Fitting a minibinder to a helix and strand of an amidase

A site that mixes oily side chains with charged ones poses a chemical problem: a partner must cover the first without stranding the second away from water. The N-acetylmuramoyl-L-alanine amidase from Selenomonadaceae, represented here by what may be a single domain, offers such a surface to a minibinder of 94 residues. Nothing has been tested at the bench, and all structures and effects on binding are model predictions.

Target sequence: MLDDTSNRDVTKKIIVHHTGNKTDVDMTARDIHLLHKYDFEWAGIGYHYVIRKDGLIERGRPETMKGAHSYGHNGDSIGIALSGNFDLADPTEYQMRSLMMLSAYLADKYDLELDDKGTLFGHRDMNDTRCPGDNLYNRLDFVRNYA

Starting binder: MSLFDFFLEFEDEFDEDDYGEFFRVNFKHNAEALAKLIEKVIKAVKENKISDEKARKGIKYLEKAIEEIPDDDPSILIELLGLLGILKRLLRKR

Here is the predicted structure of the unmutated complex.
């Protein structure tokens, strides 16, 4: 699939992913960039942000670009990936706090309401996938209702 | 005097330039203190210990203080902006 890196002119939603490797590995943004660039032959990392298991937020693809993270939805969304496999493990408390902070920041920046069911999604809400894993997906309401 | 007390109570004795200087000196190199202040303001609003009007006025000073934080660590900056976003959302919903 060709990777369209043109600018994204509108942001309507946030889509949450896990890296979803065979093990619950703590992928770095650089690890993902190399995977997407050389194994998938994309321009580079498809996510805009990566949240490490200790809660560190790493920048991915520039926020103004279309991502490569959700077929049909890259033109109007921000992609956030949490490192790990959340069918195998729970997201850490640090990851959930960082997801809450990042989501609140993006919602303020783009005039989104997090408790609106049309704003914050798991990848499976958009495409036919198990991403972001049941253990993360089932926690997204905590992010929507934090305030 | 705590920074929270200064934020809430001390506005009558300074003009806006003096207030900005106080924030610059106290938060320029201490993002952790600023995060704790915003957390305390959020809690105070939820508990009705501070009026929504005073909290909304305070947002301008918090924004100025965040502008003084270096943007070379995205995790720290996003935490501050996220906390501010939570406060803004809380006040919009009331």
């Amino acid at each position: 699939m060709l990777d369209d890196t043109s600018n994204r002119d509108v942001t309507k939603k946030i889509i949450v992913h896990h890296t979803g490797n065979k093990t619950d590995v703590d992928m770095t943004a650089r690890d993902i960039h190399l995977l997407h660039k050389y194994d998938f032959e994309w321009a580079g990392i498809g996510y805009h942000y990566v949240i490490r298991k200790d809660g560190l937020i790493e920048r991915g693809r520039p926020e103004t670009m279309k991502g490569a993270h959700s077929y049909g939805h890259n033109g109007d969304s921000i992609g956030i990936a949490l490192s790990g496999n959340f069918d195998l493990a729970d997201p850490t408390e640090y990851q959930m706090r960082s997801l809450m902070m990042l989501s609140a920041y993006l919602a303020d920046k783009y005039d989104l309401e997090l408790d609106d069911k049309g704003t914050l999604f798991g990848h499976r809400d958009m495409n036919d996938t198990r991403c972001p894993g049941d253990n993360l997906y089932n926690r997204l309401d905590f992010v929507r209702n934090y305030a | 005097m705590s920074l929270f007390d200064f934020f809430l109570e001390f506005e009558d004795e300074f003009d806006e330039d003096d207030y900005g200087e106080f924030f610059r000196v106290n938060f320029k190199h201490n993002a952790e203190a600023l995060a704790k202040l915003i957390e305390k303001v959020i809690k105070a609003v939820k508990e009705n210990k501070i009026s929504d009007e005073k909290a909304r006025k305070g947002i301008k000073y918090l924004e100025k203080a965040i502008e003084e934080i270096p943007d070379d660590d995205p995790s720290i900056l996003i935490e501050l902006l996220g906390l501010l976003g939570i406060l803004k959302r809380l006040l919009r919903k009331r």

The binder presents its fifth helix to the target. Its I78, L81, L83 and I86 cover a patch that includes the target's strand residues Y49 and I57 and helical M101, L102 and Y105. Around this, binder E39 and E79 pair with target R97, and a basic stretch meets target D108, E113 and D115. Each step edits the incumbent, the best design so far, and is compared with it. All edited positions belong to the binder.

The first step makes K88R and L90V, and predicted affinity is higher. Arginine keeps the salt bridge to target D108, while V90 grazes target A147, where leucine had no steady contact. Binder E79 also settles against target M101. Neither edit can be credited alone, and both carry forward.

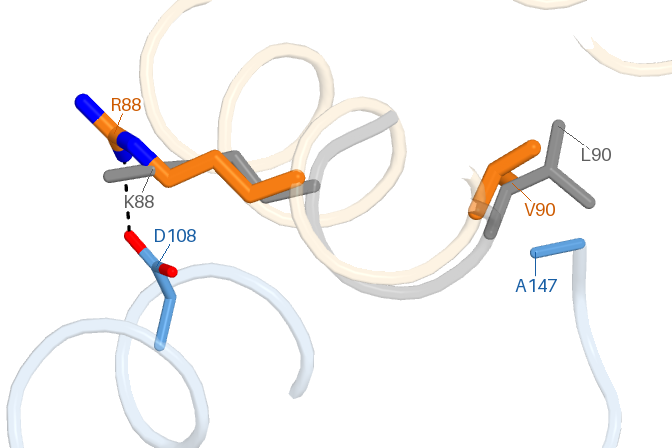
K88R and L90V beside target D108 and A147, with old side chains gray, new ones orange and target residues blue. These views use one predicted model apiece and draw its polar contacts as dashes; some don't hold up in repeat predictions, and the text doesn't count them.

With G85H and R88S, predicted affinity is far lower, and the model cannot place the binder reliably. G85 lies just against target A104 and D108, so histidine may lack room, while serine gives up the charge that pairs with D108.

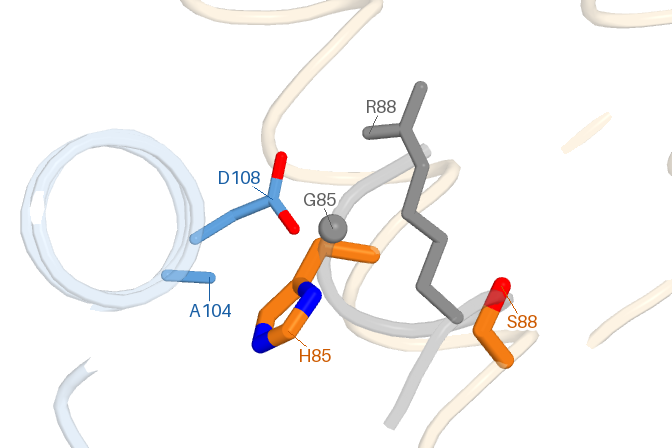
G85H and R88S with target A104 and D108.

S2A and S75T also give much lower predicted affinity and an uncertain pose. In the incumbent, loop residue S2 has no steady target contact, and S75 hydrogen-bonds to the backbone of target I57. Threonine retains a hydroxyl, so these contacts do not explain the loss.

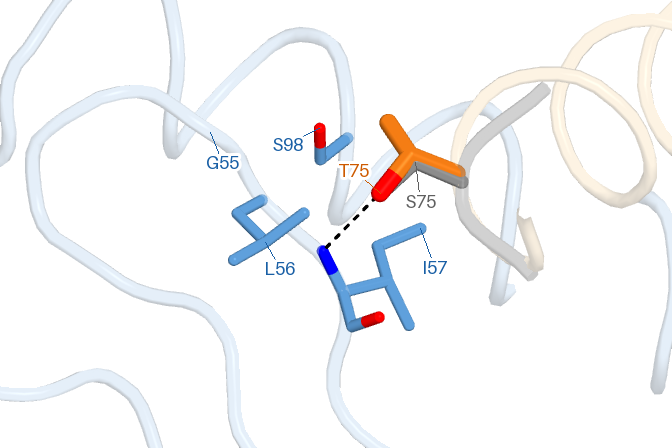
S75T near target G55, L56, I57 and S98.

After L81F and R88Y, predicted affinity is far lower, again without a dependable binding mode. Aromatic rings replace both the leucine resting on target Y105 and the arginine paired with D108. The lost charge may contribute, but the effects cannot be separated.

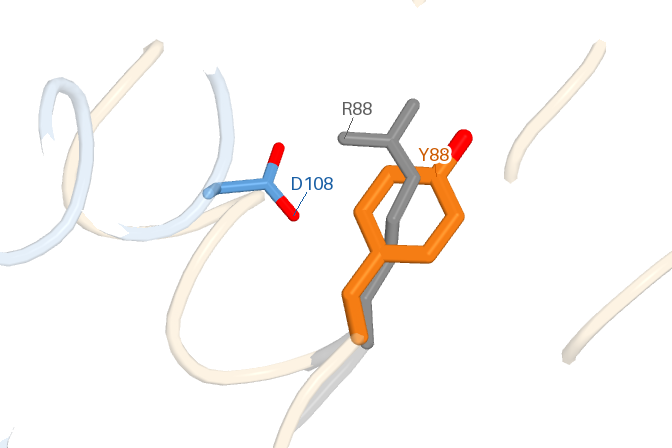
R88Y beside target D108, with the variant laid onto the incumbent's pose.

For L77M and E79M, predicted affinity is lower. M77 loses leucine's faint contact with target R59. M79 only brushes target M101 and cannot form glutamate's salt bridge to R97, which is plausibly the greater cost.

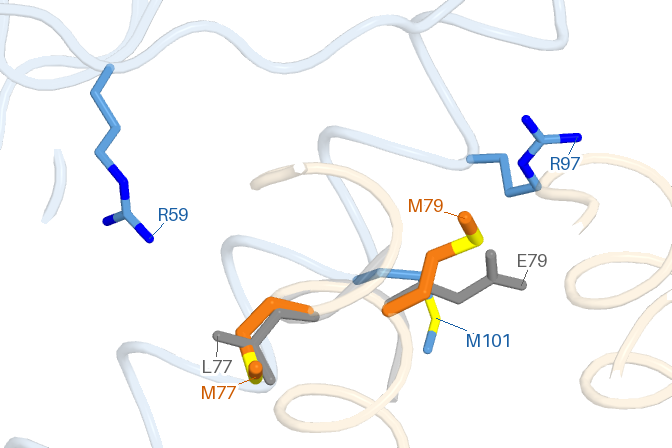
E79M and L77M with target R59, R97 and M101.

P74L and R89K come next, and predicted affinity is higher. Proline rests only on target R59, whereas leucine spreads across the strand residues Y49, I57, E58 and R59. K89 gives up arginine's salt bridge to target D115 and hydrogen bond to the Y146 backbone, keeping only light contacts. The broader nonpolar cover at 74 is therefore the likelier benefit. Both edits enter the incumbent.

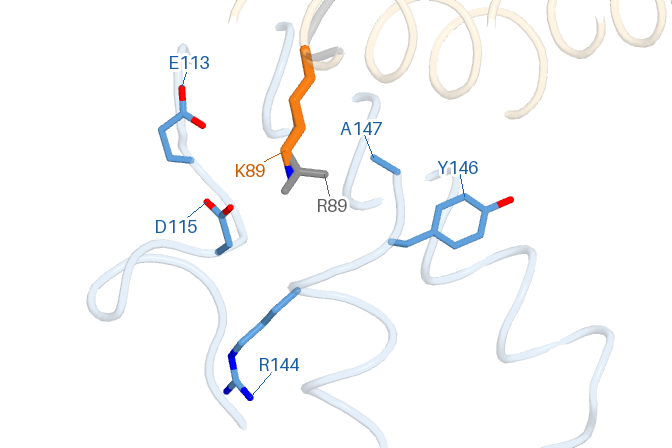
R89K among target E113, D115, R144, Y146 and A147.

Combining F27A, S75T and G85A yields higher predicted affinity. Position 27, in the third helix, has no steady target contact before or after. T75 keeps the bond to the target's I57 backbone and adds packing on L56, while A85 nestles against A104 and D108. Each new methyl group may fill a small gap. Binder K89 now pairs with target E113 and D115, although a few contacts elsewhere lapse. All three edits are kept, and the earlier loss with S75T evidently depended on its context.

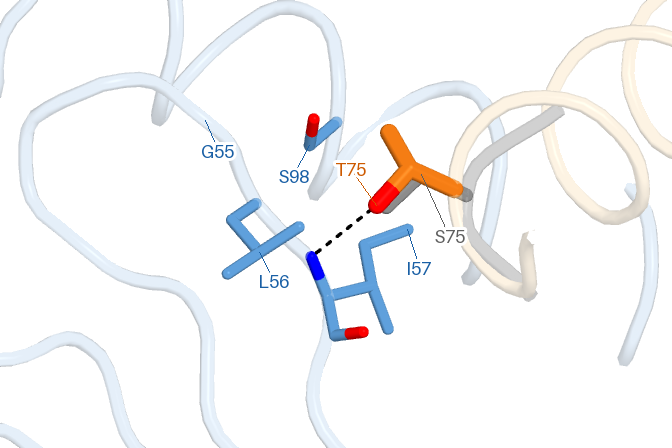
S75T alongside target G55, L56, I57 and S98.

Predicted affinity with R24S and E79I is lower. Loop position 24 has no steady contact in either form. Isoleucine trades the salt bridge to target R97 for a glancing touch on M101, which binder I78 also stops covering. As with methionine, a nonpolar side chain at 79 seems a poor substitute for the acid.

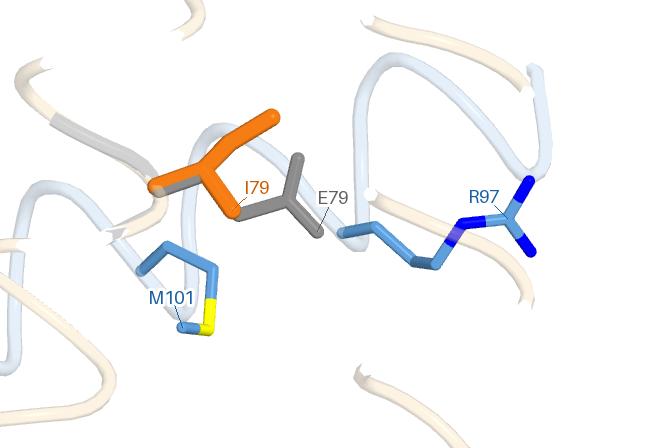
E79I with target R97 and M101.

I86V with R88N leaves predicted affinity about the same. The shorter valine keeps target Y146 but loses M101, and asparagine scarcely reaches D108. The contacts do not explain this tolerance, but the salt bridge at 88 appears dispensable here. The incumbent stays.

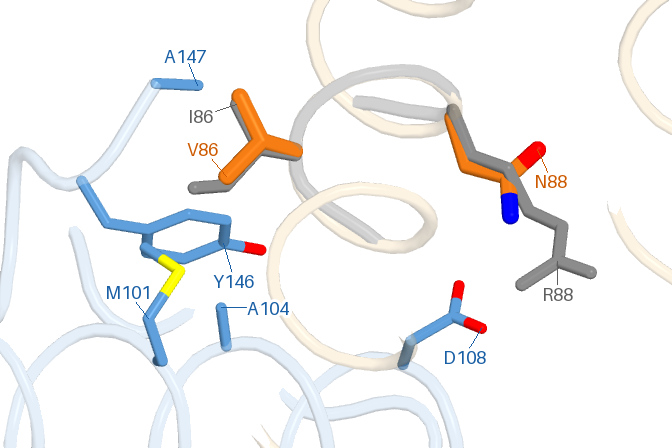
I86V and R88N with target M101, A104, D108, Y146 and A147.

With G82M, L83Q and K89Y, predicted affinity is far lower and no trustworthy pose emerges. G82 sits close to target M101, A104 and Y105, where methionine may be too large. Glutamine also puts a polar group where leucine covers M101, and tyrosine removes the charge facing E113 and D115. Any of these could contribute.

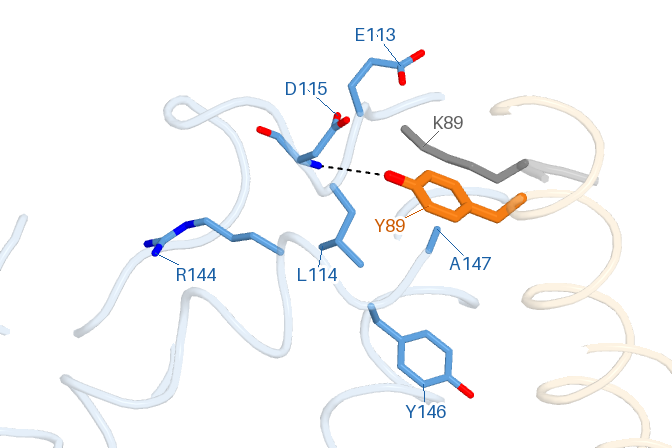
K89Y near target E113, L114, D115, R144, Y146 and A147.

The set L74F, L83Y and K93E has lower predicted affinity. F74 keeps most of leucine's strand contacts but loses target E58, and Y83 adds a hydrogen bond to R97 while still covering M101. Where K93 barely meets target A147, E93 brings negative charge near E113 and D115. Repulsion is a plausible cause.

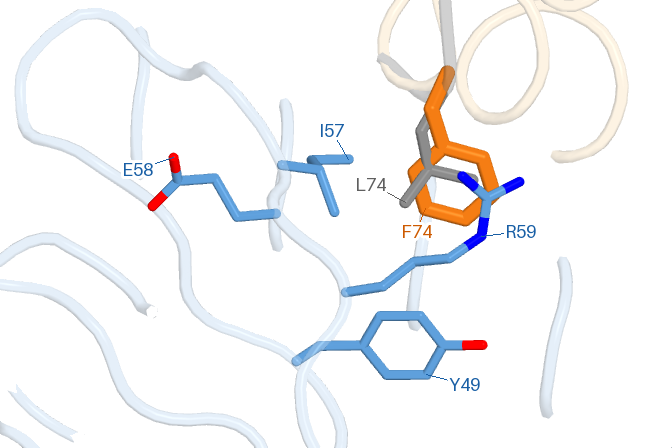
L74F against target Y49, I57, E58 and R59.

Under L74Y and R88K, predicted affinity is essentially unchanged. Tyrosine also loses target E58, but hydrogen-bonds to Y49 and packs on Y49, I57 and R59. Lysine preserves the pairing with D108. Both positions seem to accept alternatives, and the incumbent is retained.

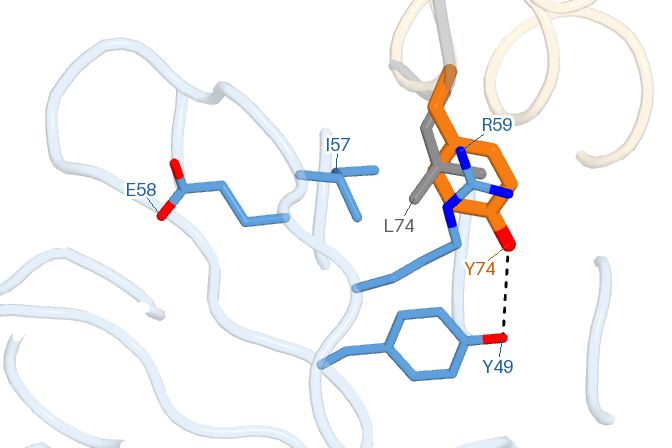
L74Y against target Y49, I57, E58 and R59.

L81Y and L83F give a much lower predicted affinity. Y81 still rests on target Y105, but F83 barely engages M101, and binder K89 loses its hold on D115 and Y146. New contacts appear elsewhere, including binder K93 with D115, so the rings may shift the helix into a poorer fit.

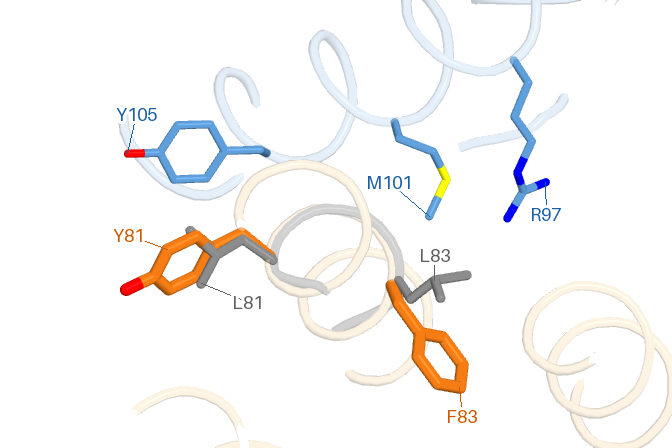
L81Y and L83F with target R97, M101 and Y105.

For E39W, L81W and K89F, predicted affinity stays about level. W39, in the third helix, abandons the salt bridge to target R97, and W81 stays on Y105, so bulk at 81 is not always costly. F89 exchanges lysine's salt bridges for packing on target A104, A107, D108 and L114, while keeping Y146. This new cover may offset the lost charges. The incumbent remains.

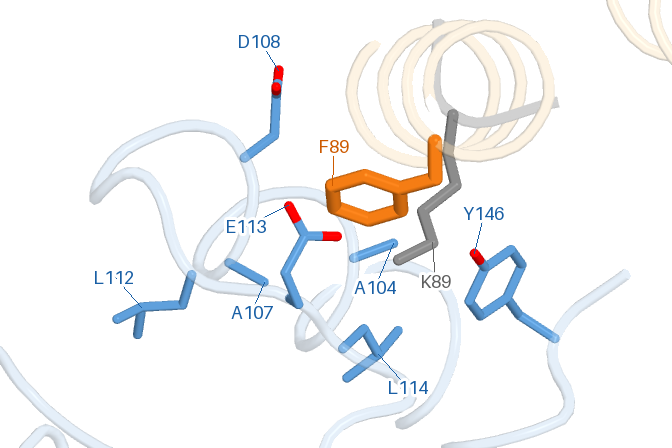
K89F among target A104, A107, D108, L112, E113, L114 and Y146.

With L74A and T75E, predicted affinity is far lower. Alanine reaches only target R59, leaving the rest of leucine's patch. Glutamate still lies on L56 but loses the hydrogen bond to the I57 backbone, and binder I78 comes away from M101. Together the edits appear to loosen the grip on the strands.

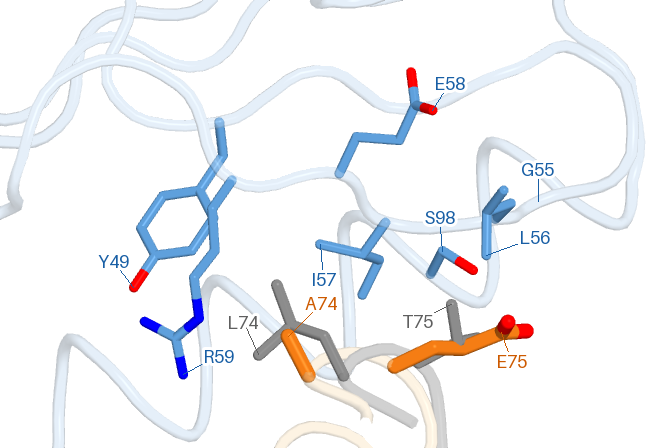
T75E and L74A with target Y49, G55, L56, I57, E58, R59 and S98.

The best design overall comes from the seventh step and carries F27A, P74L, S75T, G85A, K88R, R89K and L90V. Its interface is modelled with confidence, and its predicted affinity is far higher than that of the start.

Final binder: MSLFDFFLEFEDEFDEDDYGEFFRVNAKHNAEALAKLIEKVIKAVKENKISDEKARKGIKYLEKAIEEIPDDDLTILIELLGLLAILRKVLRKR

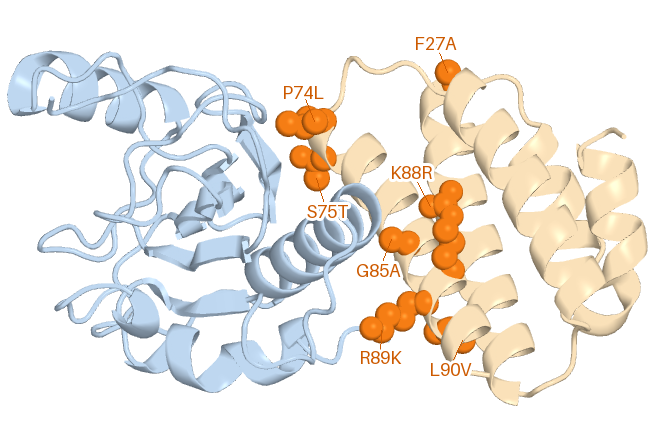
The final complex, with the target pale blue, the binder pale orange and side chains that differ from the start as orange spheres.

Because the edits come in groups, the preferences at single positions are inferences. At the target's strands, the predictions favor a sizeable hydrophobic residue at binder position 74, leucine or tyrosine, and a small hydroxyl-bearing residue at 75 to bond with the I57 backbone. Along the target's helix they favor aliphatic cover from binder I78, L81, L83 and position 86, with glycine at 82 and alanine at 85 where the surfaces approach closely. An acid at 79 suits target R97. Basic residues at 88 and 89 suit target D108, E113 and D115, although asparagine at 88 and phenylalanine at 89 are each tolerated in one combination. The predictions disfavor bulk at 82 or 85, nonpolar residues at 79, the tested replacements for L83, shrinking 74 while making 75 acidic, and an acid at 93 beside the target's acidic loop.